Client: How does a small binder fit a site that mixes greasy side chains, charged lysines and exposed backbone? My target is Immunity protein 26 from Hyphomicrobiales: MKRSYPDSSVFLVPLKDGGFARGVVARTAPTGKLLLGYFFGPRLASQTDVDLSGLEPNDAVLSLRFGDLGLFKGLWRVVGKLPSWDPTKWPMPNAVRRDPLGKTKPILIRYDDNDPSKILSEEVLENDNDLPADGLAGYAFVEAKLSKLLA

My starting minibinder has 91 residues: MKTLEEVVEEVFKLAIGLKFYLYKNGIKDEKKKDKLIREVAKEIIKIIKENGYKKEEVLSALIEKYLDEFEKYFSQFTPDMEQKILYEDED

A model of the two together, with the target as the first chain:
Amino acid sequence: MKRSYPDSSVFLVPLKDGGFARGVVARTAPTGKLLLGYFFGPRLASQTDVDLSGLEPNDAVLSLRFGDLGLFKGLWRVVGKLPSWDPTKWPMPNAVRRDPLGKTKPILIRYDDNDPSKILSEEVLENDNDLPADGLAGYAFVEAKLSKLLA
Amino acid sequence: MKTLEEVVEEVFKLAIGLKFYLYKNGIKDEKKKDKLIREVAKEIIKIIKENGYKKEEVLSALIEKYLDEFEKYFSQFTPDMEQKILYEDED
Repeated sequence: MKRSYPDSSVFLVPLKDGGFARGVVARTAPTGKLLLGYFFGPRLASQTDVDLSGLEPNDAVLSLRFGDLGLFKGLWRVVGKLPSWDPTKWPMPNAVRRDPLGKTKPILIRYDDNDPSKILSEEVLENDNDLPADGLAGYAFVEAKLSKLLA
Repeated sequence: MKTLEEVVEEVFKLAIGLKFYLYKNGIKDEKKKDKLIREVAKEIIKIIKENGYKKEEVLSALIEKYLDEFEKYFSQFTPDMEQKILYEDED
């Protein structure tokens, strides 16, 4: 089956204890298996008549790179596309790779503007910062994190 | 037979151990990464099944218990490992 969630697709993430969060596909790697997602509150009670308007990147509660398994297997239902789409309004977030043992300095990771799988640069930081950890999220993590954020 | 909590802890150690190994050794070759993920996923499935639990049950408990650790260090259980644990033998 061809993957059917191009950039600008809006989809629903099921939350623990019921309800849904809206997510937006902002970028897609060439393989189609790695995406940039923006995710929004509030928790929605219903999968029908979902409002697709008014989703602005600055209002997202979570944005990250994620694997497409939830979408590919149909666990996250696609409900439509944004009414207008300008990818330049939805930036690739920078991320920091931190040594869990604390022995090396953090590394700023910058991704290509159009390919969320392509690292453009790695820069050693003298000091840590507030940027999110570098990584690739699975659907179970996204569901758990959103459930906590929108509790 | 181990409790759910003991199984979850063992699975966490295997998953995080693989993540540290890949990180420490700078492994970026996708074929090599896939082989290592598959080997670890097989061990995880063995532990889960030998103790009588469902894969989804253990995955859910794992992520809930260690959400902060996954977010702090590597932010995720890899999508490929999720596929291999939950949907072994699928494309």

Consultant: It must cover nonpolar surface without stranding polar groups. All structures and outcomes here are computed, with no measured affinities behind them.

Client: Might a variant with tryptophan in place of Phe70 and leucine in place of Glu82 bind more poorly?

Consultant: Yes, far poorer binding is expected, with no reliable placement on the target. Phe70 rests against target Phe141, while Glu82 hydrogen-bonds to the backbone of target Tyr139 and Ala140. Leucine's side chain cannot do that, though tryptophan's bulk may also matter.

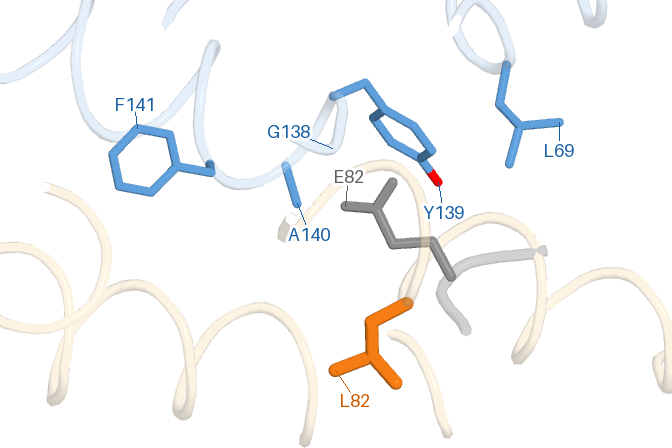
Leucine in place of Glu82, overlaid on the earlier pose near target Tyr139 and Ala140, with the old side chain gray, the new orange and the target blue. The close-ups each come from a single predicted structure, whose polar contacts are dashed; a bond that most other predictions lack is treated as absent in the text.

Client: What happens to affinity with aspartate in place of Leu59 and tryptophan in place of Leu86?

Consultant: Predicted affinity falls sharply, and the docking becomes uncertain. The leucines cover target Ala140 and Tyr139 respectively, where charge or bulk may fit badly.

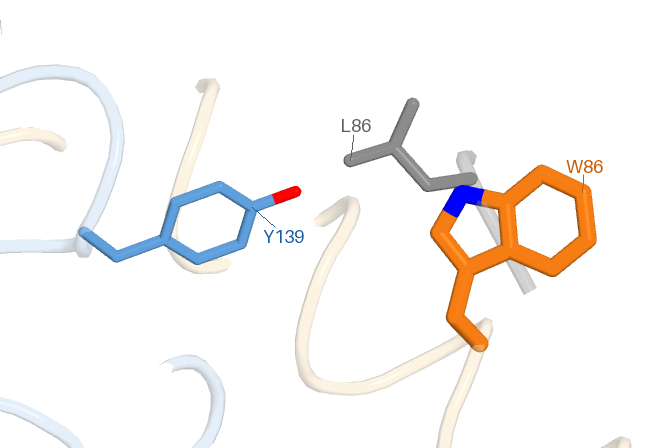
Tryptophan in place of Leu86, overlaid on the earlier pose beside target Tyr139.

Client: With lysine in place of Leu67 and phenylalanine in place of Glu71, how well does it bind?

Consultant: Much less well, by prediction, with no dependable pose. In helix 4, Leu67 touches target Phe141 and Ala144, and Glu71 pairs with target Lys145. Removing an acid and adding a base plausibly clashes with this lysine-bearing target helix.

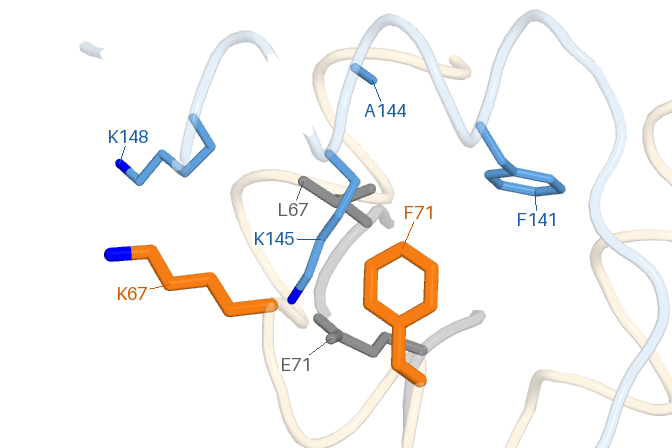
Lysine in place of Leu67 and phenylalanine in place of Glu71, near target Phe141 and Lys145.

Client: Assume isoleucine in place of Leu67 and glutamine in place of Phe70. Does binding drop?

Consultant: Yes, a steep drop is predicted, leaving no trustworthy complex. Both original residues contact target Phe141, whose ring may be poorly served by altered branching or a polar amide.

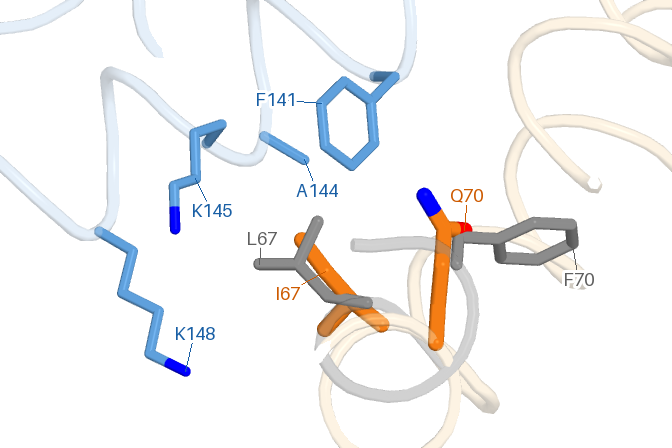
Isoleucine in place of Leu67 and glutamine in place of Phe70, near target Phe141.

Client: Is a variant with leucine in place of Ile63 and alanine in place of Glu71 tighter or looser?

Consultant: Far looser, as modelled, and its position is unclear. Alanine cannot keep the salt bridge to target Lys145, and leucine may fit target Ala140 differently.

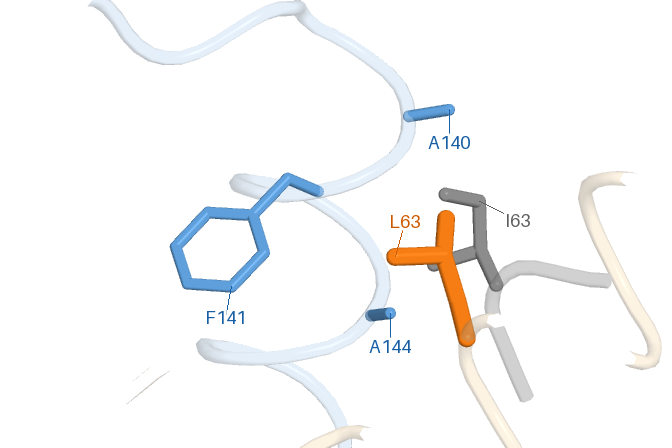
Leucine in place of Ile63, near target Ala140 and Phe141.

Client: Might phenylalanine in place of Leu59 and glycine in place of Glu82 weaken binding?

Consultant: Yes, weaker binding is expected. Neither position keeps a stable contact, giving up their hold on target Gly138 through Ala140. The starting design remains the parent sequence.

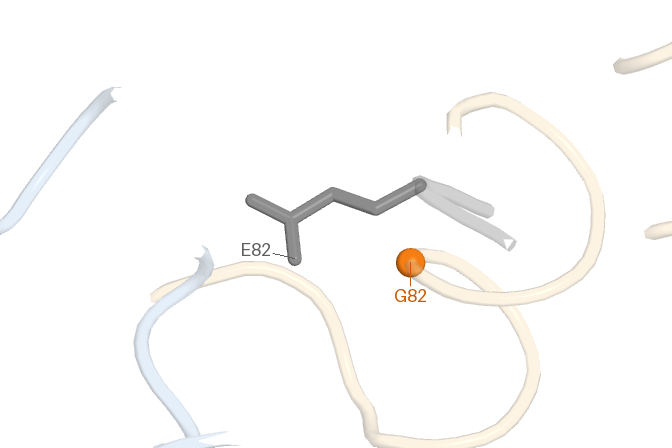
Glycine in place of Glu82, with the old binder overlaid on the new pose.

Client: What does phenylalanine in place of Ser75 do to affinity?

Consultant: Predicted affinity rises, making this the parent sequence. The loop serine only grazes target Ala133 through Leu136, and phenylalanine finds no lasting partner, so local contacts don't explain it. Elsewhere, binder Leu67 reaches target Lys145, and binder Tyr87 hydrogen-bonds to target Tyr139.

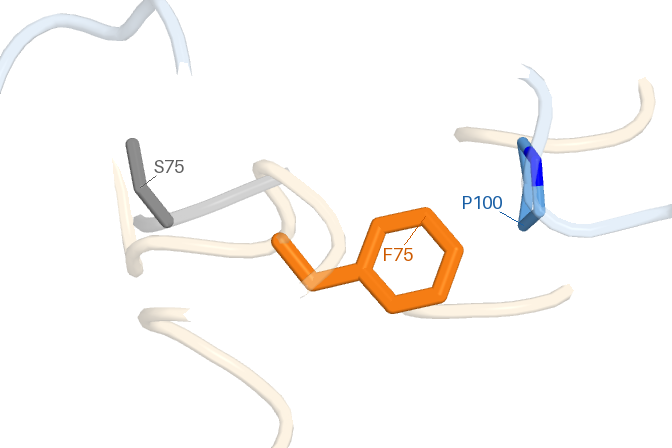
Phenylalanine in place of Ser75 near target Pro100, with the old binder overlaid on the new pose.

Client: How well does it bind with phenylalanine in place of Leu67 and serine in place of Thr78?

Consultant: Better, by prediction, and both carry forward. Phe67 keeps leucine's contacts and adds target Lys148, perhaps because a broad ring can lie along lysine's hydrocarbon stem. Position 78 hardly engages either way, while binder Phe74 gains target Ala133 through Gly135. Neither substitution can take sole credit.

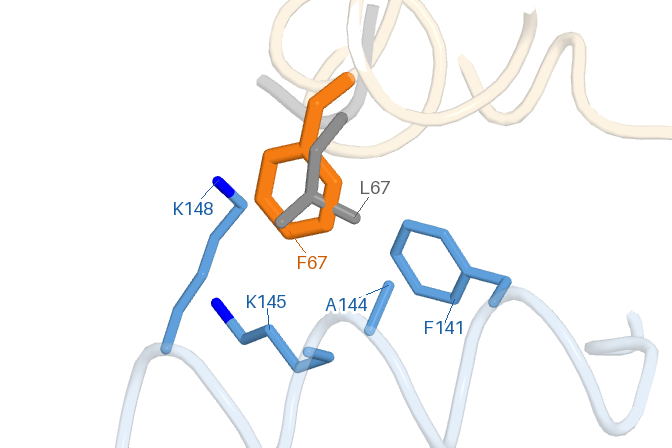
Phenylalanine in place of Leu67, among target Phe141, Ala144, Lys145 and Lys148.

Client: Assume arginine in place of Gln76. Does binding drop?

Consultant: Yes, it is predicted to drop greatly. The loop glutamine hydrogen-bonds to target Leu136's backbone and touches target Ala137 and Phe141. Arginine instead pairs with target Asp134, close to the like-charged target Arg97. That salt bridge apparently cannot repay the lost contacts.

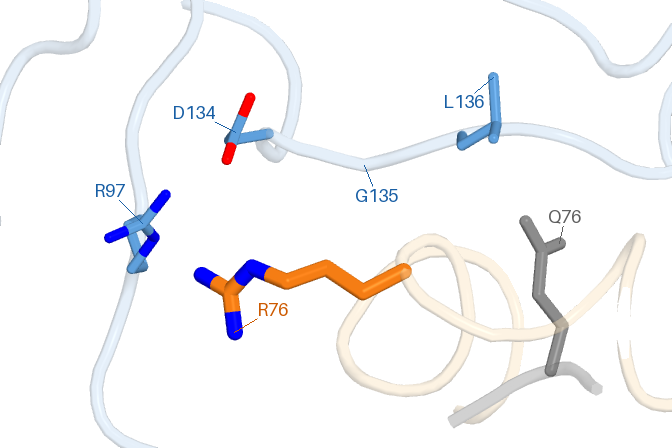
Arginine in place of Gln76 near target Arg97 and Asp134, with the old binder overlaid on the new pose.

Client: Is binding tighter or looser with phenylalanine in place of Tyr23, glutamate in place of Tyr73 and arginine in place of Gln76?

Consultant: Much looser than the parent sequence, as computed. The binder shifts, and all three new residues merely brush the target. Losing Tyr73's packing against target Arg98 through Pro100, or the bond to target Leu136, may contribute.

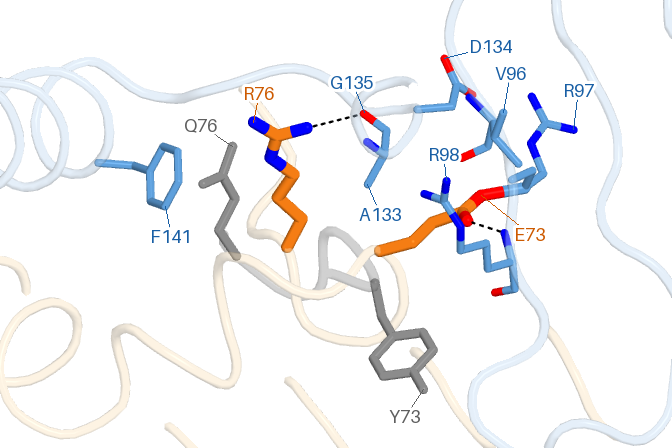
Glutamate in place of Tyr73 and arginine in place of Gln76, near target Arg97 and Asp134.

Client: Might arginine in place of Gln76 with asparagine in place of Pro79 bind more poorly?

Consultant: No, better binding is expected, and this becomes the parent sequence. The pose moves, and both residues form backbone-to-backbone hydrogen bonds with target Leu136, while Arg76 lies against target Arg97 despite their charges. Pro79 touches target Leu136 but has no backbone NH to donate, which may be why replacing it rescues the arginine variant.

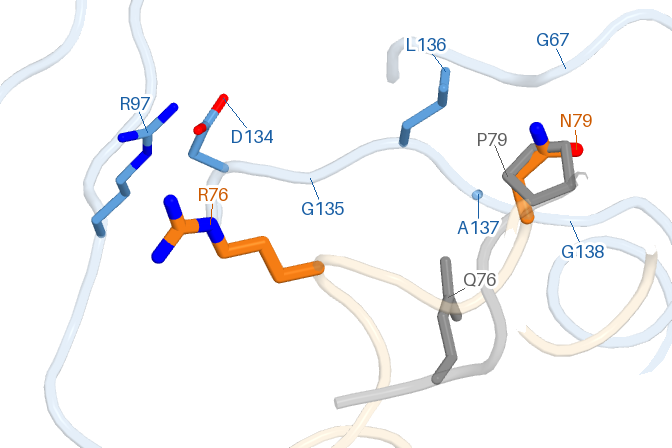
Arginine in place of Gln76 and asparagine in place of Pro79, near target Arg97 and Leu136.

Client: What happens with phenylalanine in place of Tyr23 and glutamate in place of Lys72?

Consultant: Computed affinity falls. Position 23 releases target Leu101 and Lys103, and position 72 releases target Pro100. A weaker grip on that loop is a likely cause, though either substitution could be responsible.

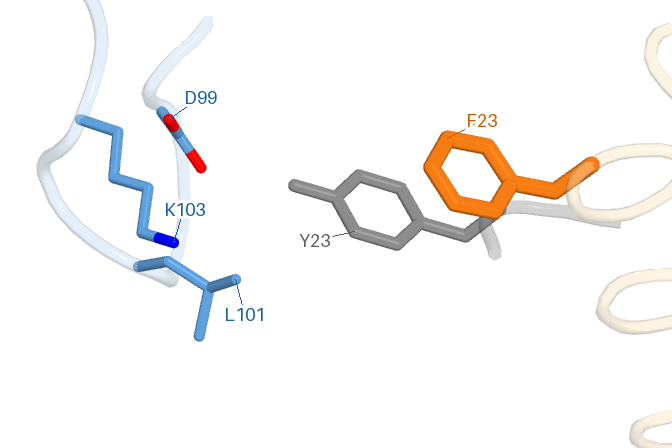
Phenylalanine in place of Tyr23, near target Leu101 and Lys103.

Client: How well does it bind with arginine in place of Glu90?

Consultant: Less well, the predictions suggest. Near the binder's end, Glu90 pairs with target Lys73. Arginine pairs with target Asp68 instead but approaches target Lys33, where repulsion may offset the benefit.

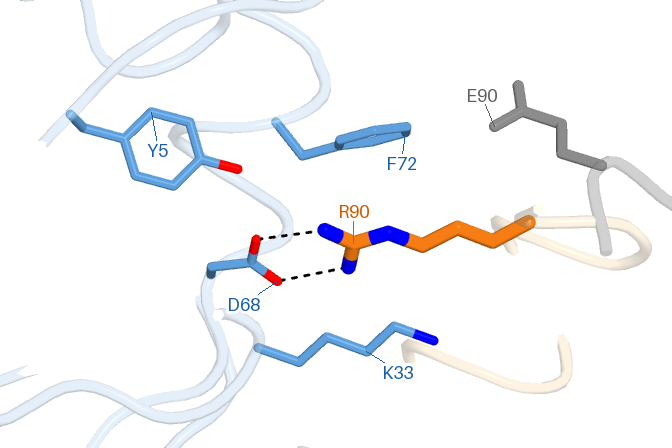
Arginine in place of Glu90 near target Lys33 and Asp68, with the old binder overlaid on the new pose.

Client: Assume tryptophan in place of Ile63 and tyrosine in place of Leu86. Does binding drop?

Consultant: Yes, a large drop is predicted. Trp63 keeps target Ala140 and reaches target Phe141, but binder Phe70 loses that ring. Tyr86 trades target Tyr139 for target Leu69 and Lys73. The larger residues may disturb neighboring packing.

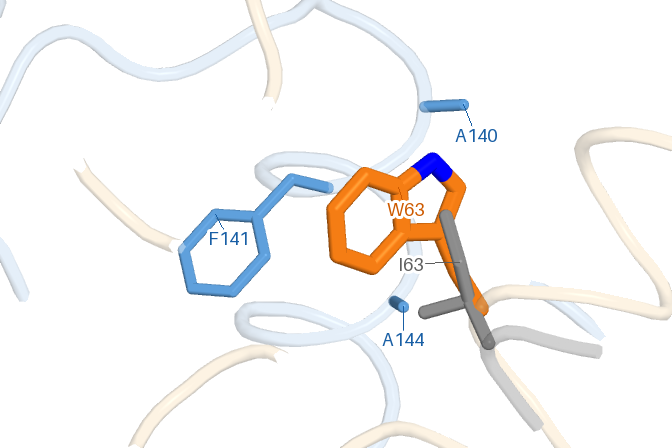
Tryptophan in place of Ile63, beside target Ala140 and Phe141.

Client: Is the variant with arginine in place of Glu82 tighter or looser?

Consultant: Far looser, as modelled. From helix 5, Glu82 hydrogen-bonds to the target backbone at Tyr139, Ala140 and Phe141, probably capping the free NH groups where a helix begins. Arginine's side chain cannot accept those bonds and only skims the surface in a shifted pose.

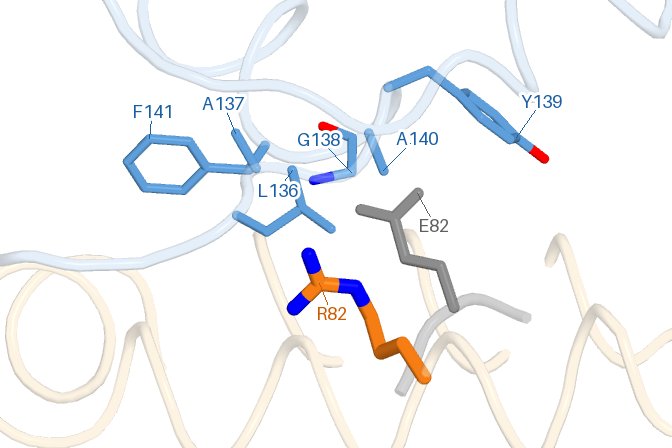
Arginine in place of Glu82, near target Gly138 through Phe141.

Client: Might aspartate in place of Arg76 and alanine in place of Gln83 weaken binding?

Consultant: Yes, much weaker binding is expected. Asp76 loses target Arg97 and the bond to target Leu136, possibly repelled by target Asp134. Ala83 scarcely reaches target Leu69, which glutamine rests against.

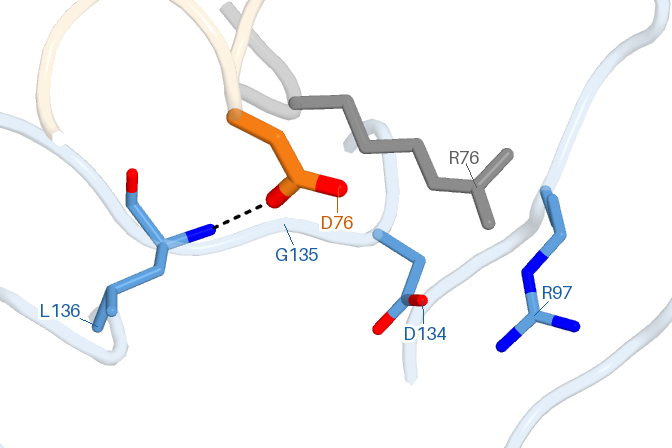
Aspartate in place of Arg76, near target Arg97, Asp134 and Leu136.

Client: What happens with phenylalanine in place of both Lys19 and Tyr23, and isoleucine in place of Ala41?

Consultant: Predicted affinity rises, and all three are kept. In helix 1, Phe19 gains target Pro100, a good partner for an aromatic face, while Phe23 retains target Leu101 and Lys103 and adds target Asp99. Position 41 has no stable target contact before or after. Their contributions cannot be separated.

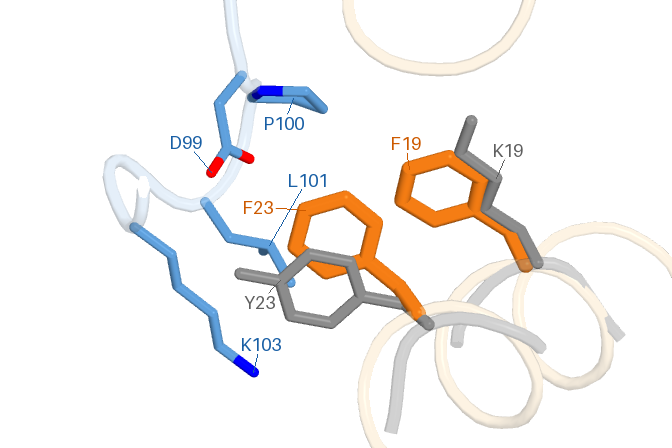
Phenylalanine in place of Lys19 and Tyr23, near target Asp99, Pro100, Leu101 and Lys103.

Client: Which design is best overall?

Consultant: That variant, predicted to bind far better than the start, with a confidently modelled interface. It carries Phe19, Phe23, Ile41, Phe67, Phe75, Arg76, Ser78 and Asn79: MKTLEEVVEEVFKLAIGLFFYLFKNGIKDEKKKDKLIREVIKEIIKIIKENGYKKEEVLSALIEKYFDEFEKYFFRFSNDMEQKILYEDED

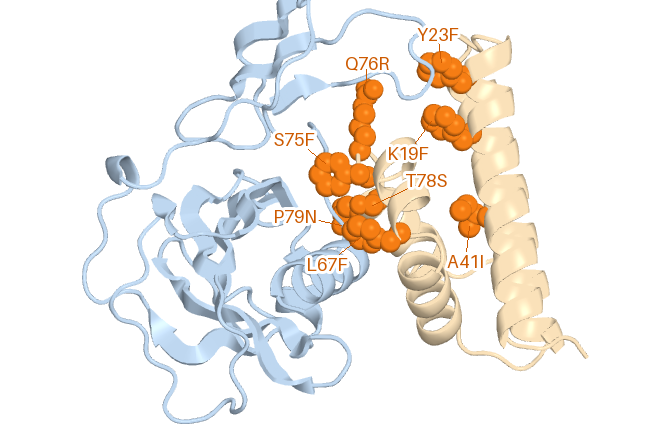
The final complex, with the target pale blue, the binder pale orange and side chains changed from the start as orange spheres.

Client: So what does this target want?

Consultant: The predictions favor binder phenylalanines at 67, 70 and 75 around target Phe141, aliphatic residues at 59, 63 and 86 against target Ala140 and Tyr139, and aromatics at 19, 20, 23 and 73 along the target's Pro100 loop. For polar anchors, they favor Glu82 at the start of the target helix, Glu71 opposite target Lys145, and Arg76 with Asn79 on target Leu136's backbone.

They argue against replacing Glu82, reversing the charge at 90, or using Arg76 while Pro79 remains. Less certainly, since these substitutions come in pairs, they disfavor charge at 59 or 67, a polar residue at 70, and large rings at 63 and 86.